A phenylalanine on a helix, with leucine and alanine beside it and charged residues farther out, marked the surface considered here on the target, a DUF2019 domain-containing protein from Hyphomicrobiales. The binder was a nanobody (VHH).

Target sequence: MKRAKLENMSVDQLVGRYAEVGVALEKAELMGEIGRVNRLFGQIIALERELRARGCDARLALFALYDHPSPQVRLNAAKATLGVASDAAKRVIQDIYDTESGPQALDGGMTLRFLENGVFKPD

Starting nanobody: QLQLVESGGGLVQAGGSMRLSCAASGTFTINTWGWHRQAPGKQRELVAKIYKEFTIYDDSVKGRFTISRDNTKNTVYLQMNSLKVEDTAVYYCAAYKYSPGLKTYWGQGTQVTVSS

The two are predicted to dock like this:
């Protein structure tokens, strides 16, 4: 995903794209498509970087994804907002850990552990 | 289509209190709301945001303003205490509803004027 394209998108468009890529990421993980997983993760990082560059208000637009039906989308959004909305993001991650049985629950559990022991220091 | 109707604005003396309300049309539960404000000559800025029971405030209003919501009325509130002249602005409610893409709905705005 080229940076110039992202600069022209509205916050609403960026958040919508973030959700679409997260759904695709979940499916690619389920199907074992490693190359696609890596490319989609690269797109997630690019979208997060653009939202971060626009400021705290833009990052907080990811709150709208905390109720997304895909646990991958909810996990991505919560992790991306830990530095600006720690309590709400942790609750979302905890709920994924408590209620899901797939890789997103494992990722969520590891994320919470690394927050507690100081290995992960979100900004 | 979702419509937002704001109420509660007006004139108040510094140190006073005011409550803004914003009701959404429709049958959908809205879990994510925000209040923004725009003072003359300034950019619109986030005042407060709520997701279910979790709240976030701009530093300038922490401890003075409280955002809350009533799920049964599909309504968000902003309780503003210890008002300052610098709180004078047009206040906008926002509702955030995701679908294939995020849609942000805005109210028409309500004027809050704080006199010294």
């Amino acid at each position: 995903m080229k940076r110039a394209k992202l600069e022209n998108m509205s916050v609403d468009q960026l958040v919508g794209r973030y959700a679409e890529v997260g759904v695709a990421l979940e499916k690619a993980e389920l199907m074992g498509e490693i190359g696609r997983v890596n490319r989609l993760f690269g797109q997630i990082i690019a979208l997060e970087r653009e939202l971060r560059a626009r400021g705290c208000d833009a990052r907080l637009a990811l709150f709208a994804l905390y109720d997304h039906p895909s646990p991958q989308v909810r996990l991505n959004a919560a992790k991306a907002t830990l530095g600006v909305a720690s309590d709400a993001a942790k609750r979302v991650i905890q709920d994924i850990y408590d209620t899901e049985s797939g890789p997103q629950a494992l990722d969520g559990g590891m994320t919470l552990r690394f927050l507690e022991n100081g290995v992960f220091k979100p900004d | 289509q979702l419509q937002l109707v704001e109420s509660g604005g007006g004139l108040v003396q510094a140190g006073g209190s005011m409550r803004l309300s914003c009701a959404a049309s429709g049958t959908f539960t809205i879990n994510t709301w925000g209040w923004h404000r725009q003072a003359p000559g300034k950019q619109r800025e986030l005042v407060a945001k709520i997701y279910k029971e979790f709240t976030i405030y701009d530093d300038s209003v922490k401890g003075r303003f409280t955002i809350s919501r009533d799920n049964t009325k599909n309504t968000v509130y902003l309780q503003m205490n210890s008002l300052k002249v610098e709180d004078t602005a047009v206040y906008y409610c926002a509702a955030y509803k995701y679908s294939p893409g995020l849609k942000t709905y805005w109210g028409q705005g309500t004027q809050v004027t704080v006199s010294s």

Residues were numbered sequentially along each chain, not by an antibody scheme. All structures and outcomes were computed rather than measured, so every effect on binding should be read as a prediction.

With Y51W/K52R/F54Y, all in CDR2, the binder was predicted to hold the target more tightly, and it became the best design so far. The starting nanobody had no reliable pose, whereas this variant settled into one. Its W51 lay against target F63, Y66, A88, R91 and V92 and hydrogen-bonded to D67. Binder R52 formed a salt bridge with target D95, while binder Y54 rested on target D87, A88 and R91, hydrogen-bonding to the arginine. An indole, with its broad face and single NH, plausibly suited a nonpolar patch edged by an acid, although the three mutations were not tested separately.

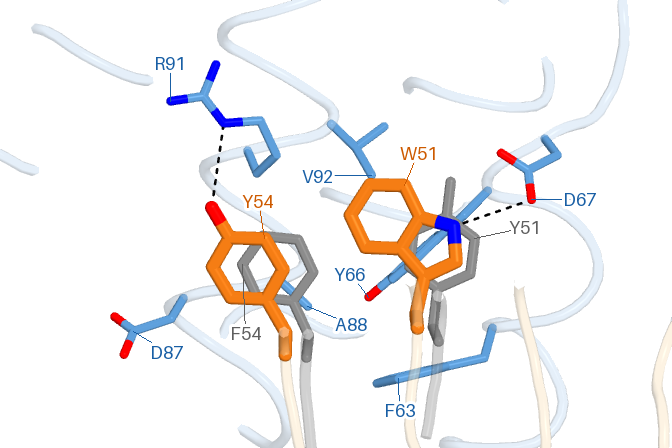
Y51W and F54Y beside target F63, Y66, D67 and R91, with old side chains gray, new ones orange and target residues blue. Each close-up shows one of several predicted models, with close polar atoms joined by dashes; some don't hold up in repeat predictions, and the text doesn't count them.

For K49G/Y54D/Y96N, the computed verdict was binding far weaker than that of the best design so far, and the variant was dropped. No dependable pose remained. Binder K49 had leaned on target F63 and hydrogen-bonded to the L60 backbone, while binder Y96 had covered target A64. Glycine and asparagine offered much less surface, and an aspartate at binder position 54 would have brought negative charge near target D87. Any of these could have caused the loss.

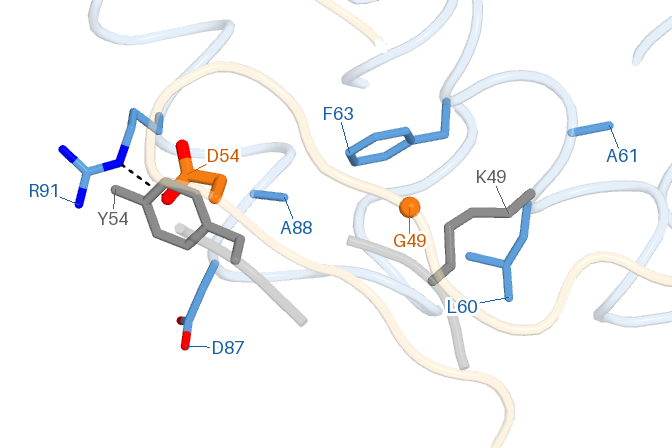
Y54D and K49G among target L60, F63, D87, A88 and R91.

Y54F/Y98H/T104Y appeared to matter little for predicted binding and was not adopted. Binder F54 kept the tyrosine's packing but lost its hydrogen bond to target R91. In CDR3, H98 met target D67, H68 and P69, where Y98 had met A19, L65 and H68. Binder Y104 spread over target D12, V15 and A64, whereas threonine had only grazed D12. Gains, including a salt bridge from binder E53 to target R91, may have offset the losses.

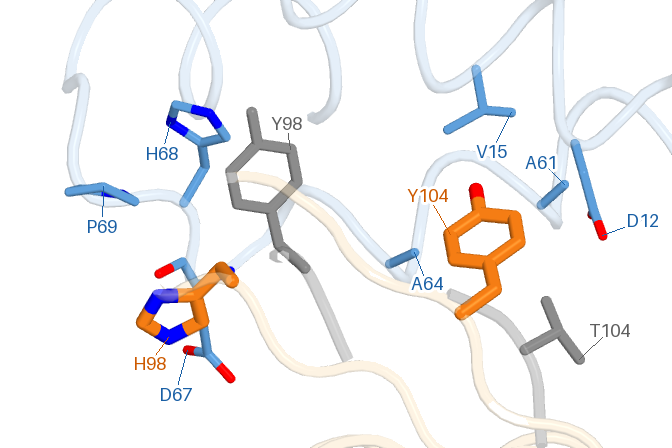
Y98H and T104Y with target D12, V15, A64, D67, H68 and P69.

For the T32V/Y98Q variant, modeled binding deteriorated sharply, and both mutations were discarded. Binder T32 had packed against target F63, and binder Y98 against target A19, L65 and H68, but the variant could not be placed with confidence. Valine preserved the shape of threonine without its hydroxyl, while glutamine gave up an aromatic ring. The ring seemed the larger sacrifice, though its share was uncertain.

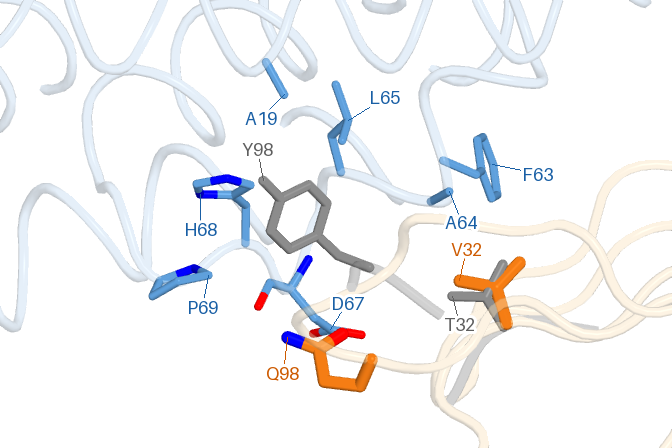
Y98Q and T32V laid onto the earlier design's pose, near target A19, F63, L65 and H68.

The binder with W51Y/Y98H was expected to bind far less avidly than the best design so far, and it was set aside with no convincing pose. Histidine at binder position 98 had been tolerated in different company, which directed suspicion toward W51Y. A tyrosine probably could not span target F63, Y66, A88, R91 and V92 while also reaching D67, as the larger indole had.

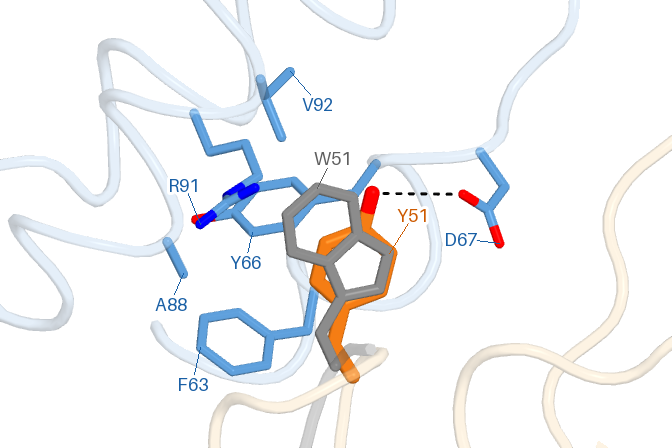
W51Y amid target F63, Y66, D67, A88, R91 and V92.

With N31V/Y98Q, the binder was predicted to attach much less tightly, and the variant, which lacked a settled pose, was rejected. Binder N31 had only brushed target D67, whereas binder Y98 had been well seated on target A19, L65 and H68. A second loss involving Y98Q strengthened the inference that a flexible amide was a poor substitute for the ring.

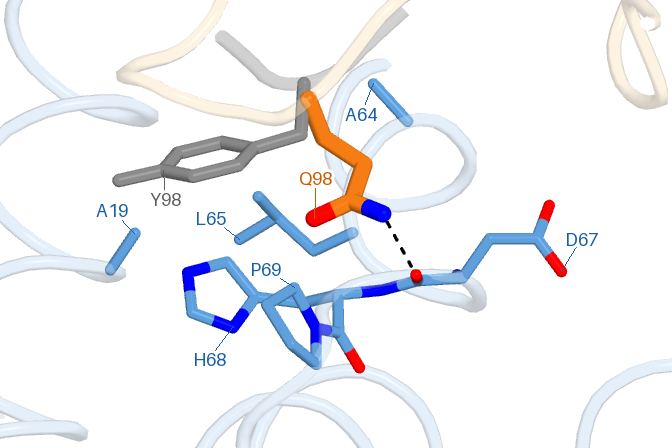
Y98Q near target A19, L65, D67 and H68.

For F28Y/I56V, the prediction was improved binding, and this variant became the best design so far. The contacts did not explain the gain. Binder position 28 in CDR1 made no lasting contact with either ring, and binder V56, one carbon smaller than isoleucine, touched the same target residues, L60, F63 and A85.

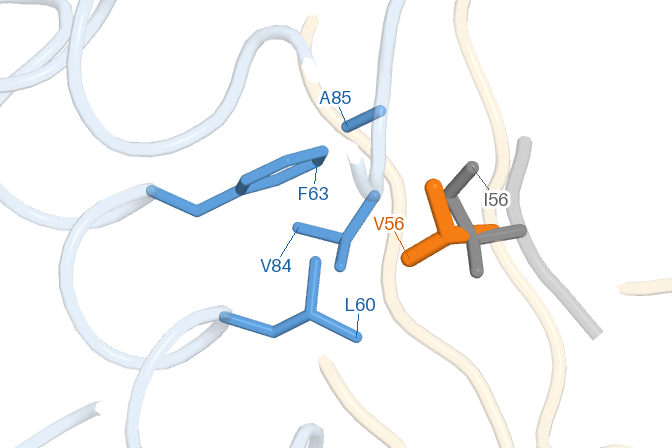
I56V beside target L60, F63, V84 and A85.

R52D/Y96W appeared highly detrimental to modeled binding and was not kept. The variant had no trustworthy pose. Binder R52 had paired with target D95, despite lying near the like charge of target R91, so reversing its charge probably exchanged that salt bridge for repulsion. Tryptophan at binder position 96 may also have been too bulky where tyrosine had met target A64.

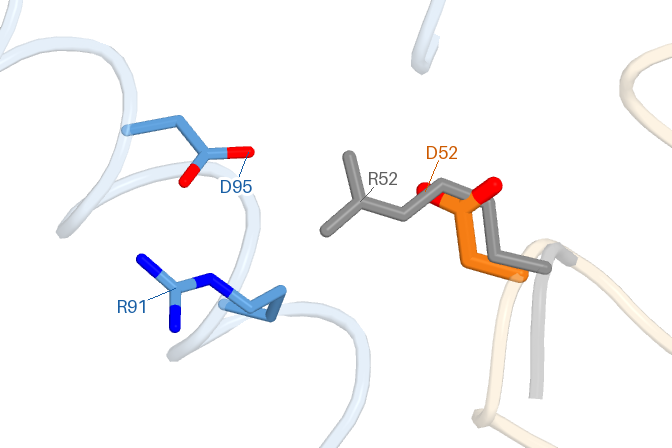
R52D laid onto the earlier design's pose, with target R91 and D95.

For the Y28F/T32S/V56T variant, predicted binding fell steeply, so the best design so far stood. Binder position 28 still made no steady contact. Binder S32 only skimmed target F63 and A64, where threonine had packed against F63, and binder T56 kept target L60 but lost F63 and A85. Two positions thus loosened their hold on the same phenylalanine. Because threonine and valine are similar in shape, the lost contacts at position 56 suggested a need for nonpolar character.

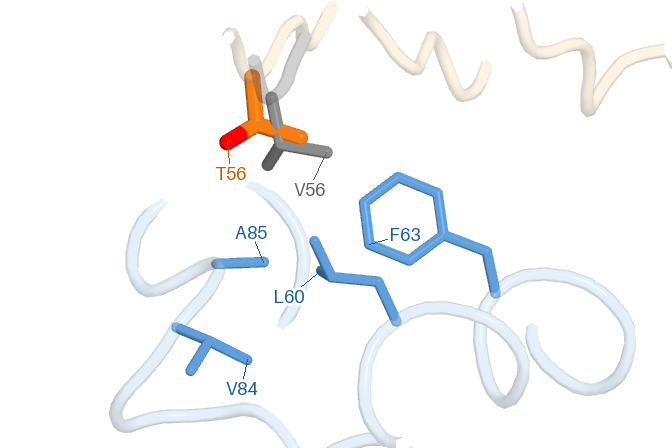
V56T next to target L60, F63, V84 and A85.

The binder with W51G/R52L/Y54W was expected to bind much less avidly than the best design so far and went no further. No clear pose emerged. Glycine removed the indole that had stretched from target F63 to V92, leucine could not form a salt bridge with target D95, and tryptophan enlarged the ring facing target D87, A88 and R91. With so much of CDR2 altered, the blame could not be apportioned.

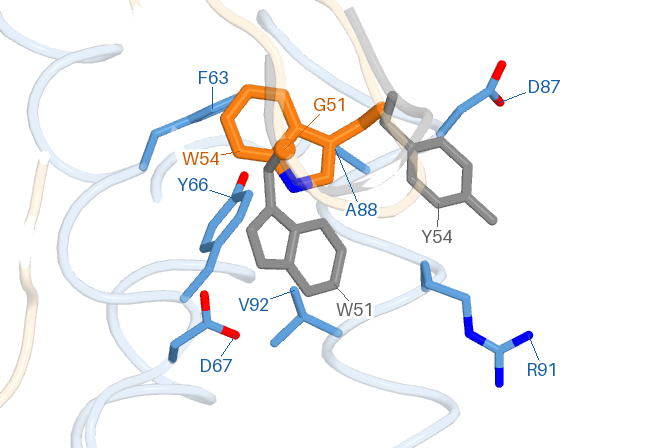
Y54W and W51G laid onto the earlier design's pose, among target F63, Y66, D87, R91 and V92.

With E53D/T55A, the binder was predicted to grip the target more tightly, and it became the best design so far. Neither CDR2 position touched the target consistently, before or after. Elsewhere, binder L102 gained packing against target D12, while the backbone of binder L46 lost a hydrogen bond to target D57 and binder Y96 left target A64. The shorter side chains may have acted through loop shape, but the contacts gave no clear reason.

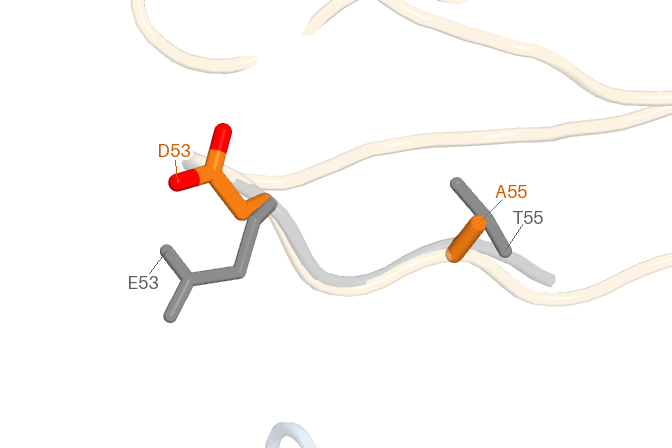
E53D and T55A, with no target residue close enough to be drawn.

For T32H/W51Y/V56Y, the computed result was greatly weakened binding, and the variant was abandoned without a reliable pose. All three binder positions had converged on target F63. Histidine and tyrosine probably crowded spaces that had suited T32 and V56, while W51Y again removed the indole that had hydrogen-bonded to target D67. Additional aromatic rings were evidently no guarantee of better packing around a phenylalanine.

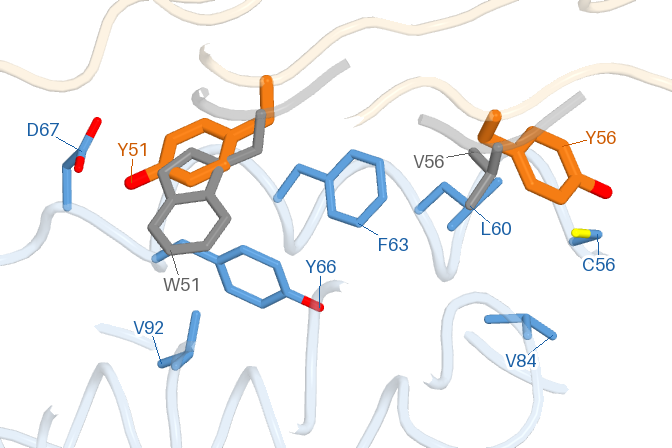
W51Y and V56Y around target L60, F63, Y66, D67 and V92.

T32A/K97R appeared beneficial to predicted binding, and the variant was carried forward as the best design so far. Binder A32 still packed against target F63, suggesting that a methyl group sufficed, while binder R97 made no steady contact, like the lysine before it. Binder N31 moved from target D67 to A64, and framework H36 gained packing and a hydrogen bond with target D57. Binder K49 lost its bond to the target L60 backbone. The smaller residue may have let the nanobody reseat itself, although an indirect effect of K97R remained possible.

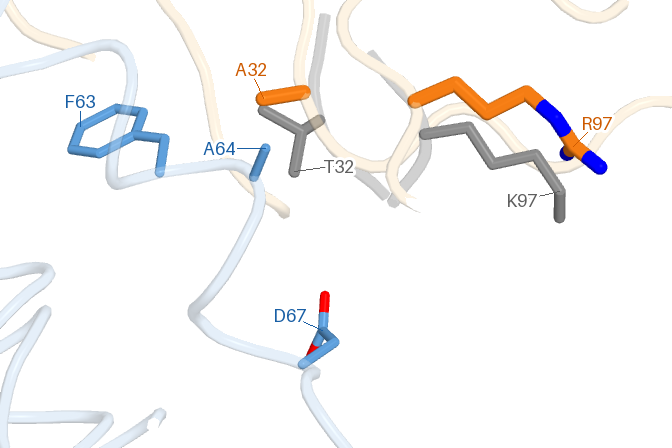
T32A and K97R, shown with target F63, A64 and D67.

For the I50V/Y54R/L102N variant, modeled binding worsened greatly, and none of the mutations was retained. The pose became uncertain. Binder I50 had scarcely reached target F63, which made the other two changes likelier causes. Arginine at binder position 54 would have set a positive charge beside target R91, and asparagine replaced a leucine that had lain against target D12 and V15 with a more polar group.

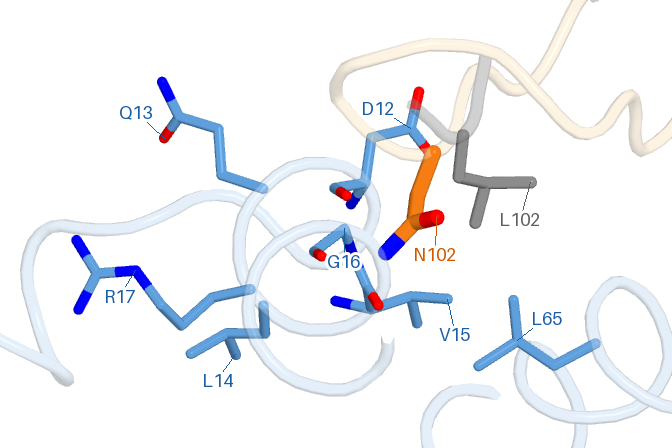
L102N laid onto the earlier design's pose, near target D12, V15, G16 and L65.

The binder with K49Y/I50Y was expected to bind far less avidly than the best design so far and was discarded. Binder K49 had formed a salt bridge with target D57, hydrogen-bonded to its backbone and packed along L60 and F63. The variant adopted a different pose, with its Y49 against target M110, R113 and F114 and hydrogen-bonded to N117, and its Y50 making no regular contact. Tyrosine presumably could not reproduce lysine's combination of a slender nonpolar stem and a charged tip.

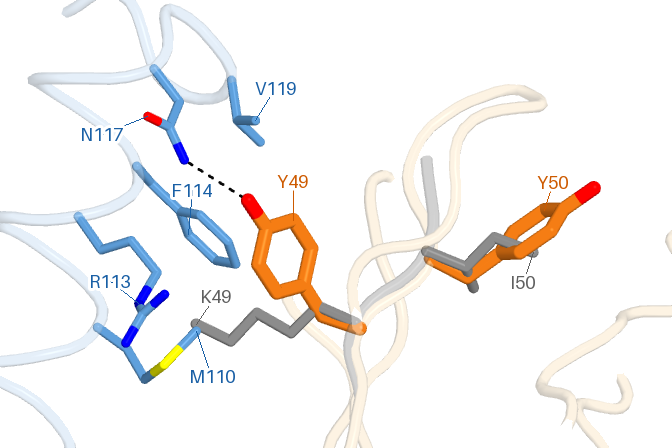
K49Y and I50Y with target M110, R113, F114 and N117, the earlier binder laid onto the variant's pose.

With N31M/Y54I, the binder was predicted to hold much less tightly, and the variant was dropped with no secure pose. Binder N31 had rested on target A64, where the longer methionine may have fitted poorly. At binder position 54, isoleucine offered neither a flat face for target D87, A88 and R91 nor a hydrogen bond. Since phenylalanine had been tolerated there, the ring seemed to matter more than the hydroxyl.

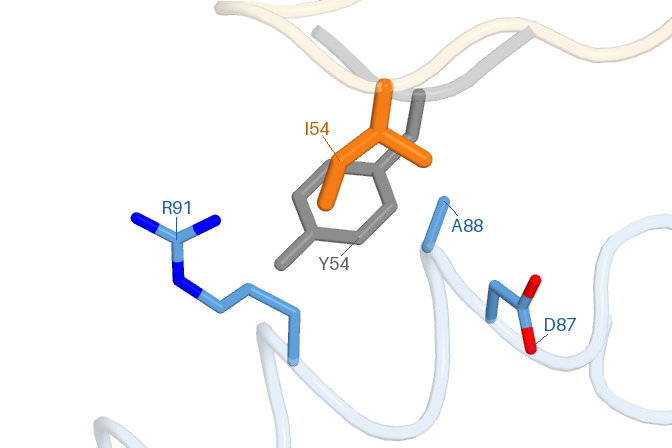
Y54I beside target D87, A88 and R91.

For Y98R/L102A, the prediction was much weaker binding, leaving the best design so far in place. Binder R98 merely grazed target D67 and P69, giving up the tyrosine's seat on A19, L65 and H68. Binder A102 kept target V15 but lost D12. Several earlier contacts returned, including binder Y96 on target A64, while binder H36 left target D57. These exchanges apparently did not make up for the thinner packing at the mutated positions.

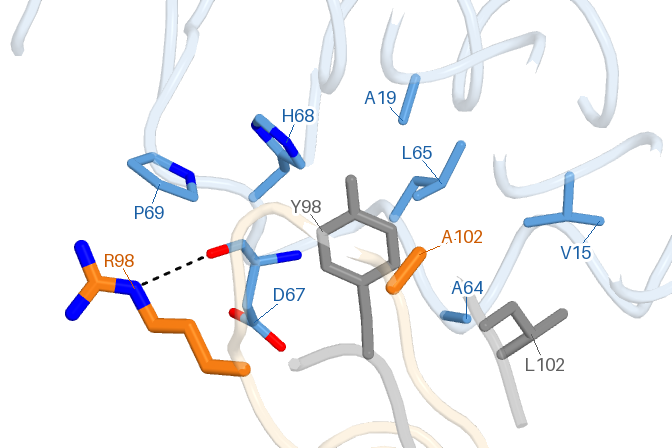
L102A and Y98R among target V15, A19, L65, D67, H68 and P69.

Y98L/L102N appeared severely detrimental to computed binding and was rejected. The variant could not be positioned reliably. Leucine kept binder position 98 nonpolar but lacked the ring that had met target A19, L65 and H68, and asparagine again removed the leucine beside target V15. Because L102N had already featured in a large loss, the effect of Y98L itself stayed unresolved.

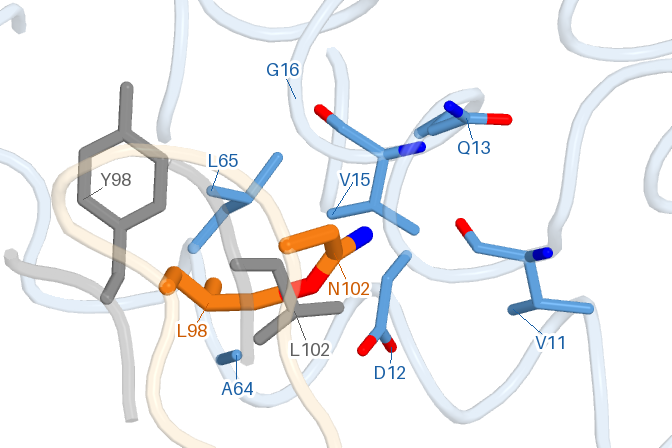
Y98L and L102N laid onto the earlier design's pose, with target D12, V15, A64 and L65.

For the V56W/T104K variant, predicted binding declined sharply, and the mutations were not kept. No credible pose was found. Tryptophan was probably too large for the place that binder V56 had occupied against target L60, F63 and A85. Binder T104 had hydrogen-bonded to target D12 through both backbone and side chain. Lysine might have disturbed that geometry despite its complementary charge, although tyrosine had earlier been tolerated there.

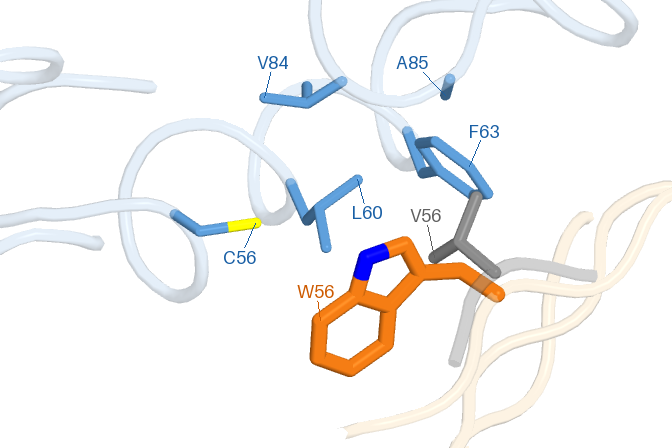
V56W beside target L60, F63, V84 and A85.

The best design overall was the one reached with T32A/K97R, which carried F28Y/T32A/Y51W/K52R/E53D/F54Y/T55A/I56V/K97R relative to the start. It was predicted to bind far better than the starting nanobody, and its interface was modeled with moderate confidence.

Final nanobody: QLQLVESGGGLVQAGGSMRLSCAASGTYTINAWGWHRQAPGKQRELVAKIWRDYAVYDDSVKGRFTISRDNTKNTVYLQMNSLKVEDTAVYYCAAYRYSPGLKTYWGQGTQVTVSS

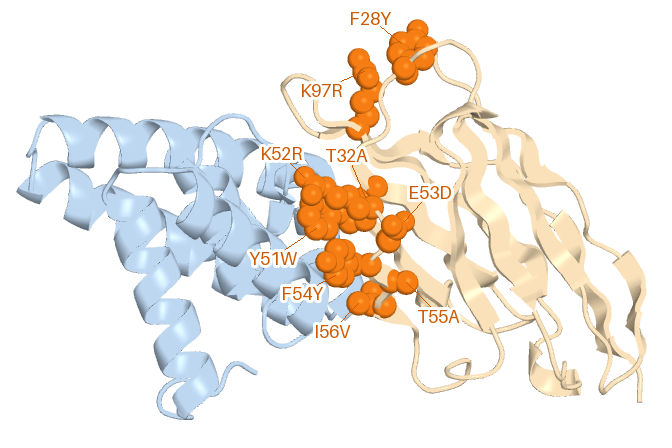
The whole final complex, with the target pale blue, the binder pale orange and the side chains that differ from the start as orange spheres.

Taken together, the predictions favored a binder that surrounded target F63 with side chains of well-matched size: tryptophan at 51, a compact nonpolar residue such as valine at 56, alanine or threonine at 32, and lysine at 49, whose tip joined binder H36 at target D57. Beyond that center, they favored arginine at binder position 52 for target D67 and D95, and tyrosine or perhaps phenylalanine at 54 against target D87, A88 and R91. In CDR3, the preferred arrangement placed Y98 on target A19, L65 and H68, L102 on target D12 and V15, and T104 within hydrogen-bonding reach of D12.

The predictions disfavored variants with a smaller residue at binder position 51, a bulky or polar one at 56, no positive charge at 49 or 52, no ring at 54 or 98, or a small or polar residue at 102. Since every variant combined mutations, each of these preferences remained an inference from changes made together.